Researcher: How does a small helical protein grip a surface where acidic side chains sit among prolines and exposed stretches of backbone? Polar groups that lose their water need new partners, and nonpolar patches need a close fit. The target is GDP-mannose pyrophosphatase from Gammaproteobacteria, and the design is an 80-residue minibinder.

Target sequence: MSYIQRKAIYQGHIVDVGLETFQPEGHEPFEFEIVRHPGGAAVVALNEQNQVCLLRQYRPAVNGWIWEIPAGKIDFEEPPRQTAERELQEEVGLQANDWDDLGDMFSSPGFCNEIVSLYLARTLTQGAHNREPHELMEVHWVDFSTALEWAQSNKIRDAKTVIALYRSQALL

Starting binder: RRRLDRADEIFRRLLALLRRARAGDSTGIIDAVEAAFDDLAEARVLSPSGYYRVAWKIADQLSGEDAQELRDLTQRREYV

Here is the predicted structure of the unmutated complex.
Amino acid sequence: MSYIQRKAIYQGHIVDVGLETFQPEGHEPFEFEIVRHPGGAAVVALNEQNQVCLLRQYRPAVNGWIWEIPAGKIDFEEPPRQTAERELQEEVGLQANDWDDLGDMFSSPGFCNEIVSLYLARTLTQGAHNREPHELMEVHWVDFSTALEWAQSNKIRDAKTVIALYRSQALL
Amino acid sequence: RRRLDRADEIFRRLLALLRRARAGDSTGIIDAVEAAFDDLAEARVLSPSGYYRVAWKIADQLSGEDAQELRDLTQRREYV
């Protein structure tokens, strides 16, 4: 392990920014700006009509409405699959009986330690959602083949969504 | 399915070790984390990164050479 120390700069609601010192074996020490993030989990929810649940969601960081699979920040000390399960219920009102592990991803490892765990969820049942009043999102059911075309054609630009859609394809 | 239930169980074992470390009980923790990593590999968990992050949090509760040993173990398991 090459990490040595951290000097905190900004601790916000979502991000924790610091200057961190590293010295990999055989190298001179250096400082690097690091954003620490608790991590996330995301889910491709696929119904029996082969449609995927996509959210059209407003994201201030890109000043726009983008296509994303349901996802959430890990707020609890819980397995990442349970985060995905909870967020699917909260955002869309769905429960799923069949879960597959799609691996994980680094979001922006050049400066941020966020890891997103990815899942495929099938055998869905619909219940009530529990969205917060300030969540700006629309729920859409899109044919899986169409969602893949959107990933291919840059209509979907959210990395976790593109990755999870392609990884799901191998299991279908 | 049952494989993901096993993965969740392994994660909870790591969380229990984190709670022990926070309480100042480091007895056998590195060996127990290594056993959990072995079980992850045996279960063929594809998304193990969150599990490694719990191990990093455990190492942050340890001192001196034990902390470094656990960080080195975790890095070796995460990066081939």

Modeller: The binder's first helix lies against target residues E77 to R81, while a loop and the start of its third helix meet target D101, D104 and I115. Its fourth helix reaches the target's N-terminus. All these structures and binding effects come from computation, not measurement.

Researcher: With the starting binder as the reference, what's the verdict on F11N?

Modeller: Unfavourable, with far weaker predicted binding. F11, in the binder's first helix, rests against target E78, P79 and P80. Proline rings make good partners for an aromatic face, which a small polar amide probably cannot replace. The mutant cannot be placed reliably on the target, so its contacts are unknown.

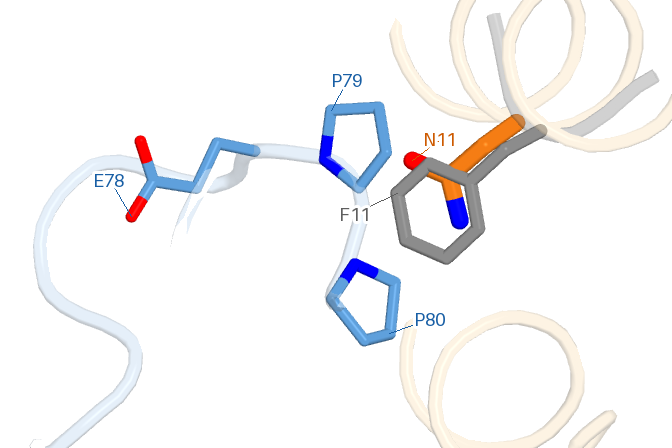
F11N beside target E78, P79 and P80, with the old side chain in gray, the new one in orange and target residues in blue. Throughout, dashed lines are the polar contacts of just the one model drawn; the text goes by what most predictions agree on, which may be fewer bonds.

Researcher: Does R12A reduce how well the binder holds onto the target?

Modeller: Yes, the modelled hold is reduced. R12, next along the same helix, lies against target P79, whereas alanine makes no lasting contact. A lone methyl group may offer too little at this edge of the interface. The reference keeps R12.

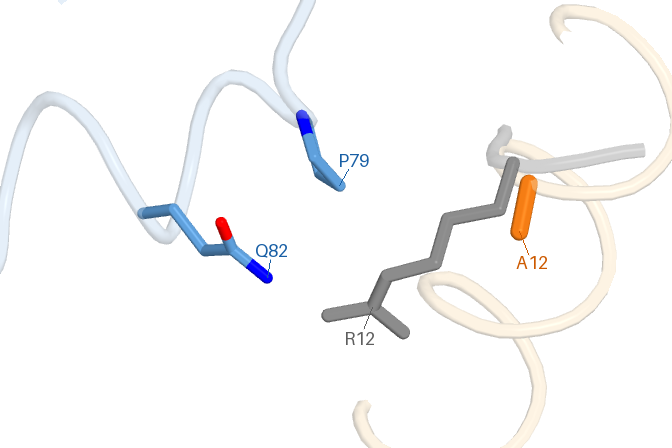
R12A with target P79 and Q82.

Researcher: If we make S49G, do we lose affinity?

Modeller: No, we are predicted to gain it. In the binder's third helix, S49 touches target D104 and I115 and hydrogen-bonds to D104 through both side chain and backbone. Glycine keeps only the backbone bond, and elsewhere binder R71 gains contact with target Y3. Perhaps removing the side chain lets the helix settle more comfortably, though the contacts do not establish that. This mutant becomes the reference.

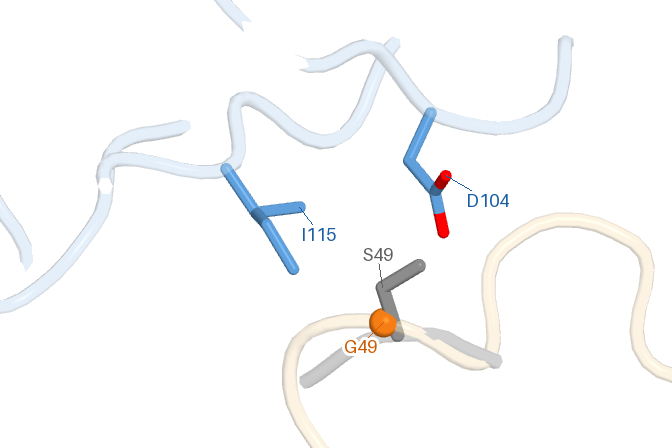
S49G with target D104 and I115.

Researcher: Claim: the R2M mutant is a better binder than the reference. Agree or disagree?

Modeller: Disagree; it's predicted to be about equal. Neither arginine nor methionine at this early position in the first helix engages the target consistently. Binder R1 picks up a hydrogen bond to the backbone of target N97, without evident benefit. R2 stays.

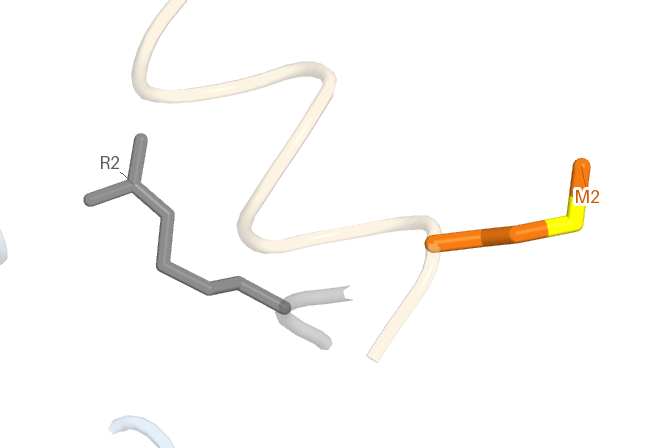
R2M, with the old binder laid onto the new pose and no target residue near enough to draw.

Researcher: What's the verdict on R12T?

Modeller: Neutral. Computed binding is essentially unchanged. In the current reference, binder R12 touches target P79 and also hydrogen-bonds to target Q82, while threonine only grazes P79. Arginine therefore seems dispensable, and the contacts hardly explain why threonine is tolerated when alanine is not. The two mutants also differ in whether they carry S49G. We keep R12.

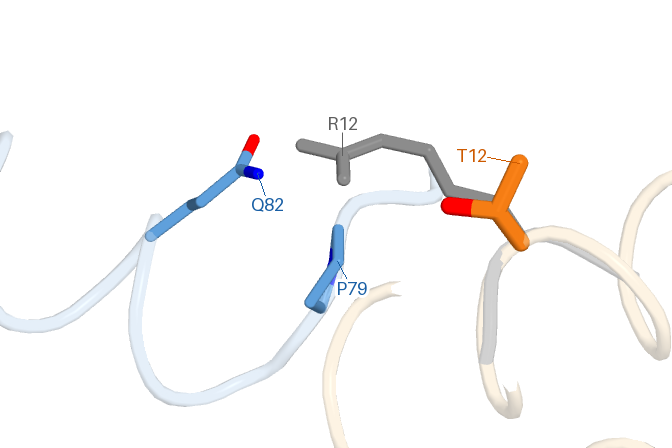
R12T with target P79 and Q82.

Researcher: Does R71P loosen the binder's hold?

Modeller: Yes, the predicted hold is greatly reduced. R71, in the binder's fourth helix, leans on target Y3. Proline touches target M1 instead, and binder Y79 loses its contact with target F106. Proline lacks the backbone NH that a helix uses for hydrogen bonding, so it plausibly distorts this helix and displaces the tail beyond it. The mutation is dropped.

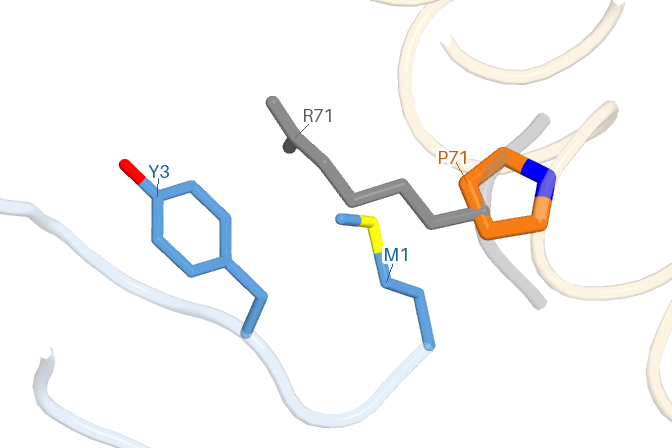
R71P with target M1 and Y3.

Researcher: If we make R3Q, does affinity fall?

Modeller: No, predicted affinity is kept. R3, in the first helix, forms a salt bridge with target D100, while glutamine finds no stable partner. Meanwhile, binder R1 bonds to the backbone of target N97, binder D5 pairs with target R81, and binder R71 touches target M1. Those gains may offset the lost bridge. The reference is unchanged.

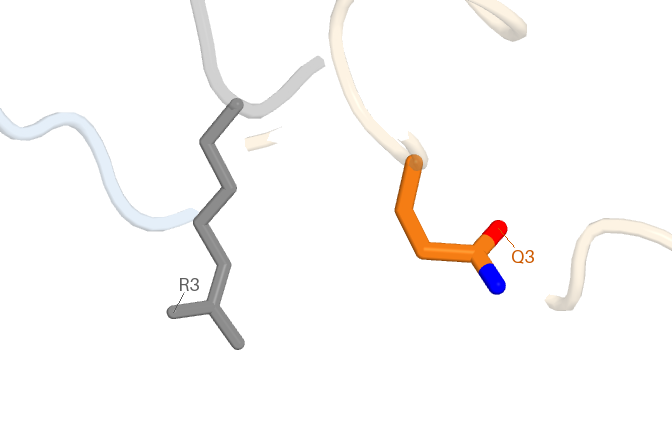
R3Q, with the old binder superimposed on the new pose and no target residue close enough to show.

Researcher: Claim: the L46F mutant binds better than the reference. Agree or disagree?

Modeller: Disagree; the two are modelled as about equal. Binder L46 sits in a loop, touching target D101 and hydrogen-bonding to it through its own backbone. Phenylalanine preserves both interactions and extends to target L102 and G103. Covering more surface brings no clear advantage here, so L46 stays.

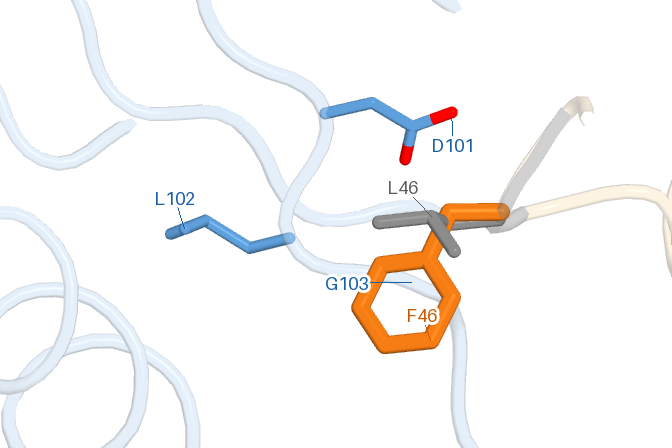
L46F with target D101, L102 and G103.

Researcher: What's the verdict on F11W?

Modeller: Neutral, with expected binding much the same. Tryptophan covers target E78, P79 and P80 as phenylalanine does, and adds a hydrogen bond to the E78 backbone. Taken with F11N, this suggests that a broad aromatic face is what counts, and that the extra bond adds little overall. The reference retains F11.

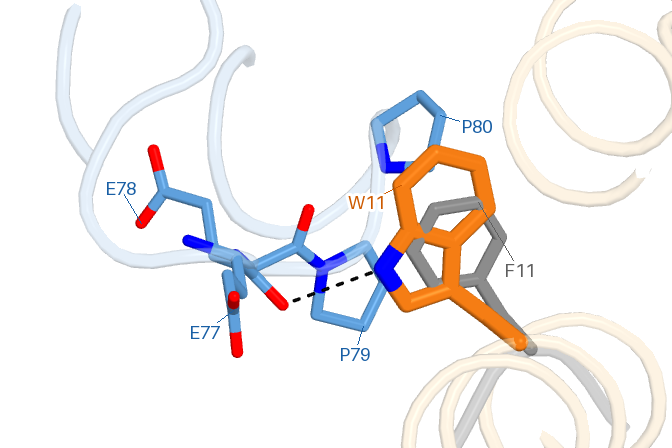
F11W with target E77, E78, P79 and P80.

Researcher: Does G50N reduce how well the binder holds on?

Modeller: No, the predicted hold becomes firmer. G50, in the third helix, only brushes target I115. Asparagine hydrogen-bonds to the backbones of target G40 and I115, bonds to target S117, and nestles against target I74 and I115. Its amide can both donate and accept hydrogen bonds, which probably suits an underfilled space lined with polar groups. G50N joins S49G in the reference.

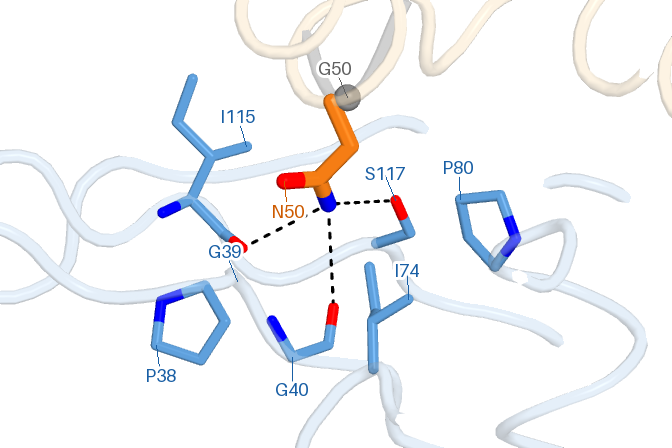
G50N among target P38, G39, G40, I74, P80, I115 and S117.

Researcher: If we make L46K, do we lose affinity?

Modeller: No, computed affinity is kept. Like leucine, lysine in this loop touches target D101 and bonds to it through the binder backbone. No salt bridge appears, despite the opposite charges. Since leucine, phenylalanine and lysine fare alike, the shared backbone bond probably matters more than the side chain. The mutation is not carried forward.

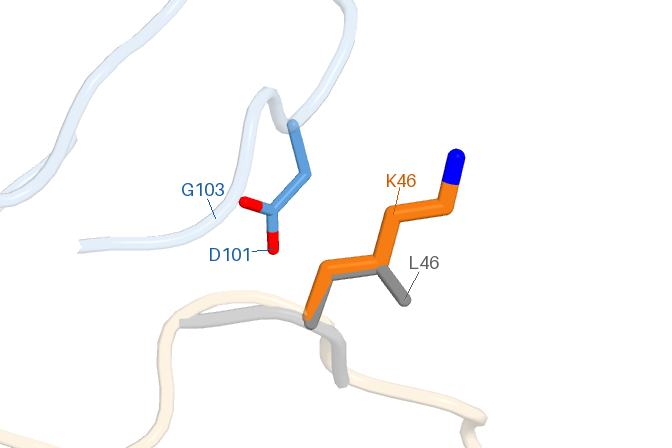
L46K with target D101 and G103.

Researcher: Claim: the R19K mutant outperforms the reference. Agree or disagree?

Modeller: Disagree; predicted binding is about equal. R19, in the binder's first helix, makes only glancing contact with target E77, and the shorter lysine has no persistent contact. There seems to be little to lose at this peripheral position. R19 remains.

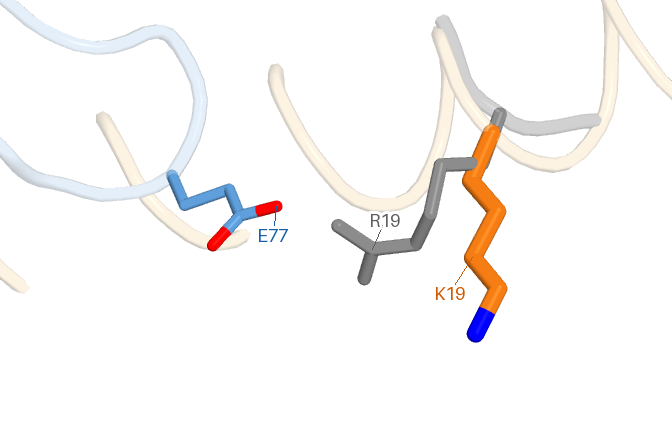
R19K with target E77.

Researcher: What's the verdict on L4A?

Modeller: Neutral. Modelled binding hardly changes. L4, in the first helix, lies against target R81, W99, D100 and D101, whereas alanine just skims R81. The contacts do not explain why so much packing can go at no apparent cost. A residue that looks well seated need not contribute much, although the reference keeps L4.

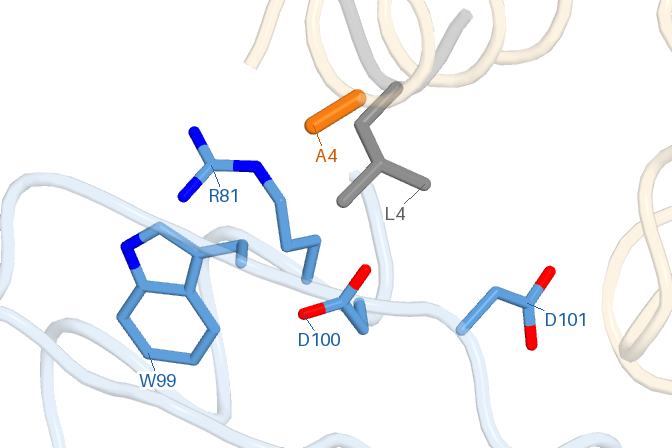
L4A with target R81, W99, D100 and D101.

Researcher: Does R53Q weaken the hold on the target?

Modeller: No, the hold is predicted to be unaffected. R53, in the third helix, hydrogen-bonds to the backbone of target N113 and rests on target I115. Glutamine also bonds to N113 and keeps the I115 contact, although binder W56 parts from target Y3. A flexible polar side chain appears sufficient, even without a charge. We stay with R53.

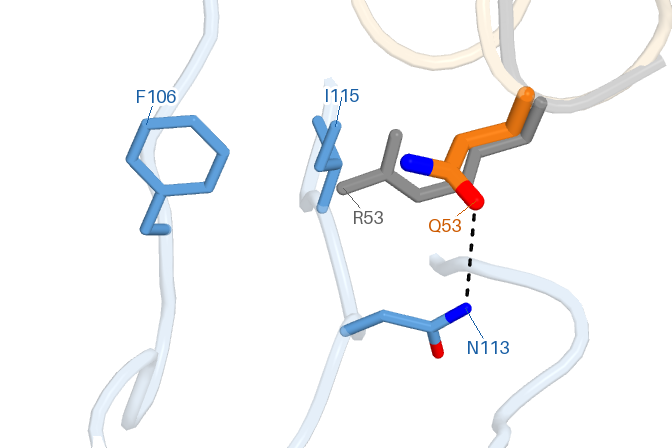
R53Q with target F106, N113 and I115.

Researcher: If we make R53W, do we lose affinity?

Modeller: Yes, predicted affinity falls. Tryptophan touches target N113 but has neither the hydrogen bond nor the I115 packing that arginine and glutamine provide. Further away, binder D72 loses target M1 and binder Y79 loses target F106. The rigid, bulky ring may fit poorly and shift the binder's C-terminal region. This mutant is set aside.

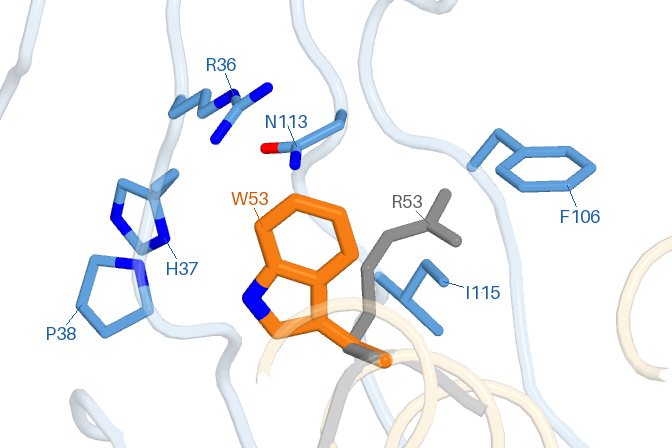
R53W with target R36, H37, P38, F106, N113 and I115.

Researcher: Claim: the R22K mutant is a better binder than the reference. Agree or disagree?

Modeller: Disagree; it's computed to be about equal. R22, in the first helix, forms a salt bridge with target E77. Lysine keeps the charge but makes no steady contact, and binder D72 loses touch with target M1. The bridge may be worth little because water competes for charged groups at an interface's rim. R22 is retained.

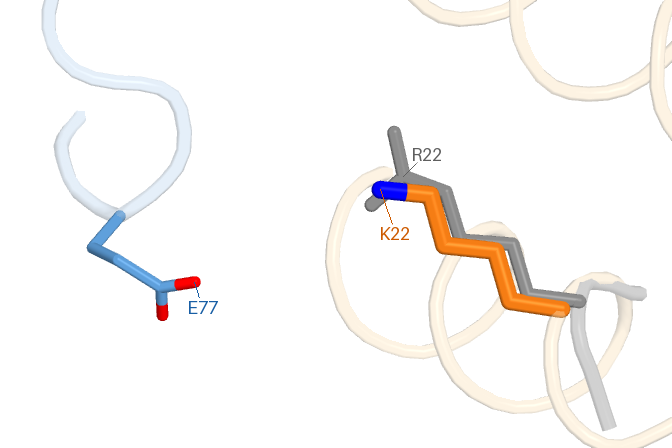
R22K with target E77.

Researcher: Which design comes out best overall?

Modeller: The one carrying S49G+G50N. It is predicted to bind far better than the starting design, and its interface is modelled with confidence. Each mutation improves the prediction at its own step, though G50N is seen only with S49G already present.

Final binder: RRRLDRADEIFRRLLALLRRARAGDSTGIIDAVEAAFDDLAEARVLSPGNYYRVAWKIADQLSGEDAQELRDLTQRREYV

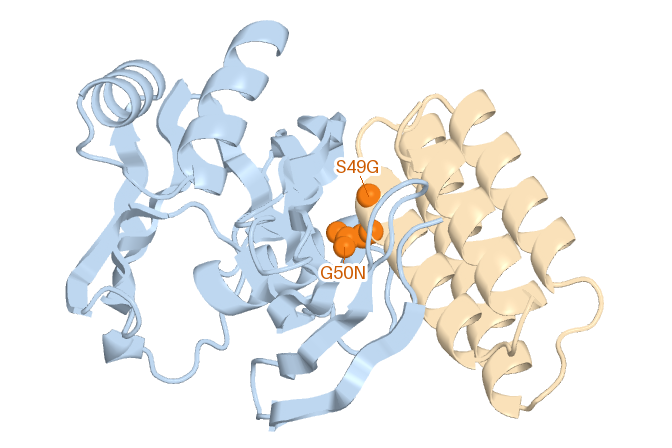
The whole final complex, with the target in pale blue, the binder in pale orange and the side chains that differ from the start as orange spheres.

Researcher: So what does this target want from a binder?

Modeller: The predictions favour an aromatic residue at binder position 11, phenylalanine or tryptophan, over target E78, P79 and P80. In the third helix they favour glycine over serine at 49, keeping the backbone bond to target D104, and asparagine at 50, bonding to target G40, I115 and S117. Position 53 suits a flexible polar residue, arginine or glutamine, that bonds to target N113 while lying on I115.

The binder's loop at 46 and 47 meets target D101 through backbone bonds, and position 46 accepts quite different side chains. Individual salt bridges from binder positions 3 and 22 appear dispensable, as does leucine's bulk at 4. The predictions argue against a small polar residue at 11, alanine at 12, a bulky ring at 53 and proline within the fourth helix at 71.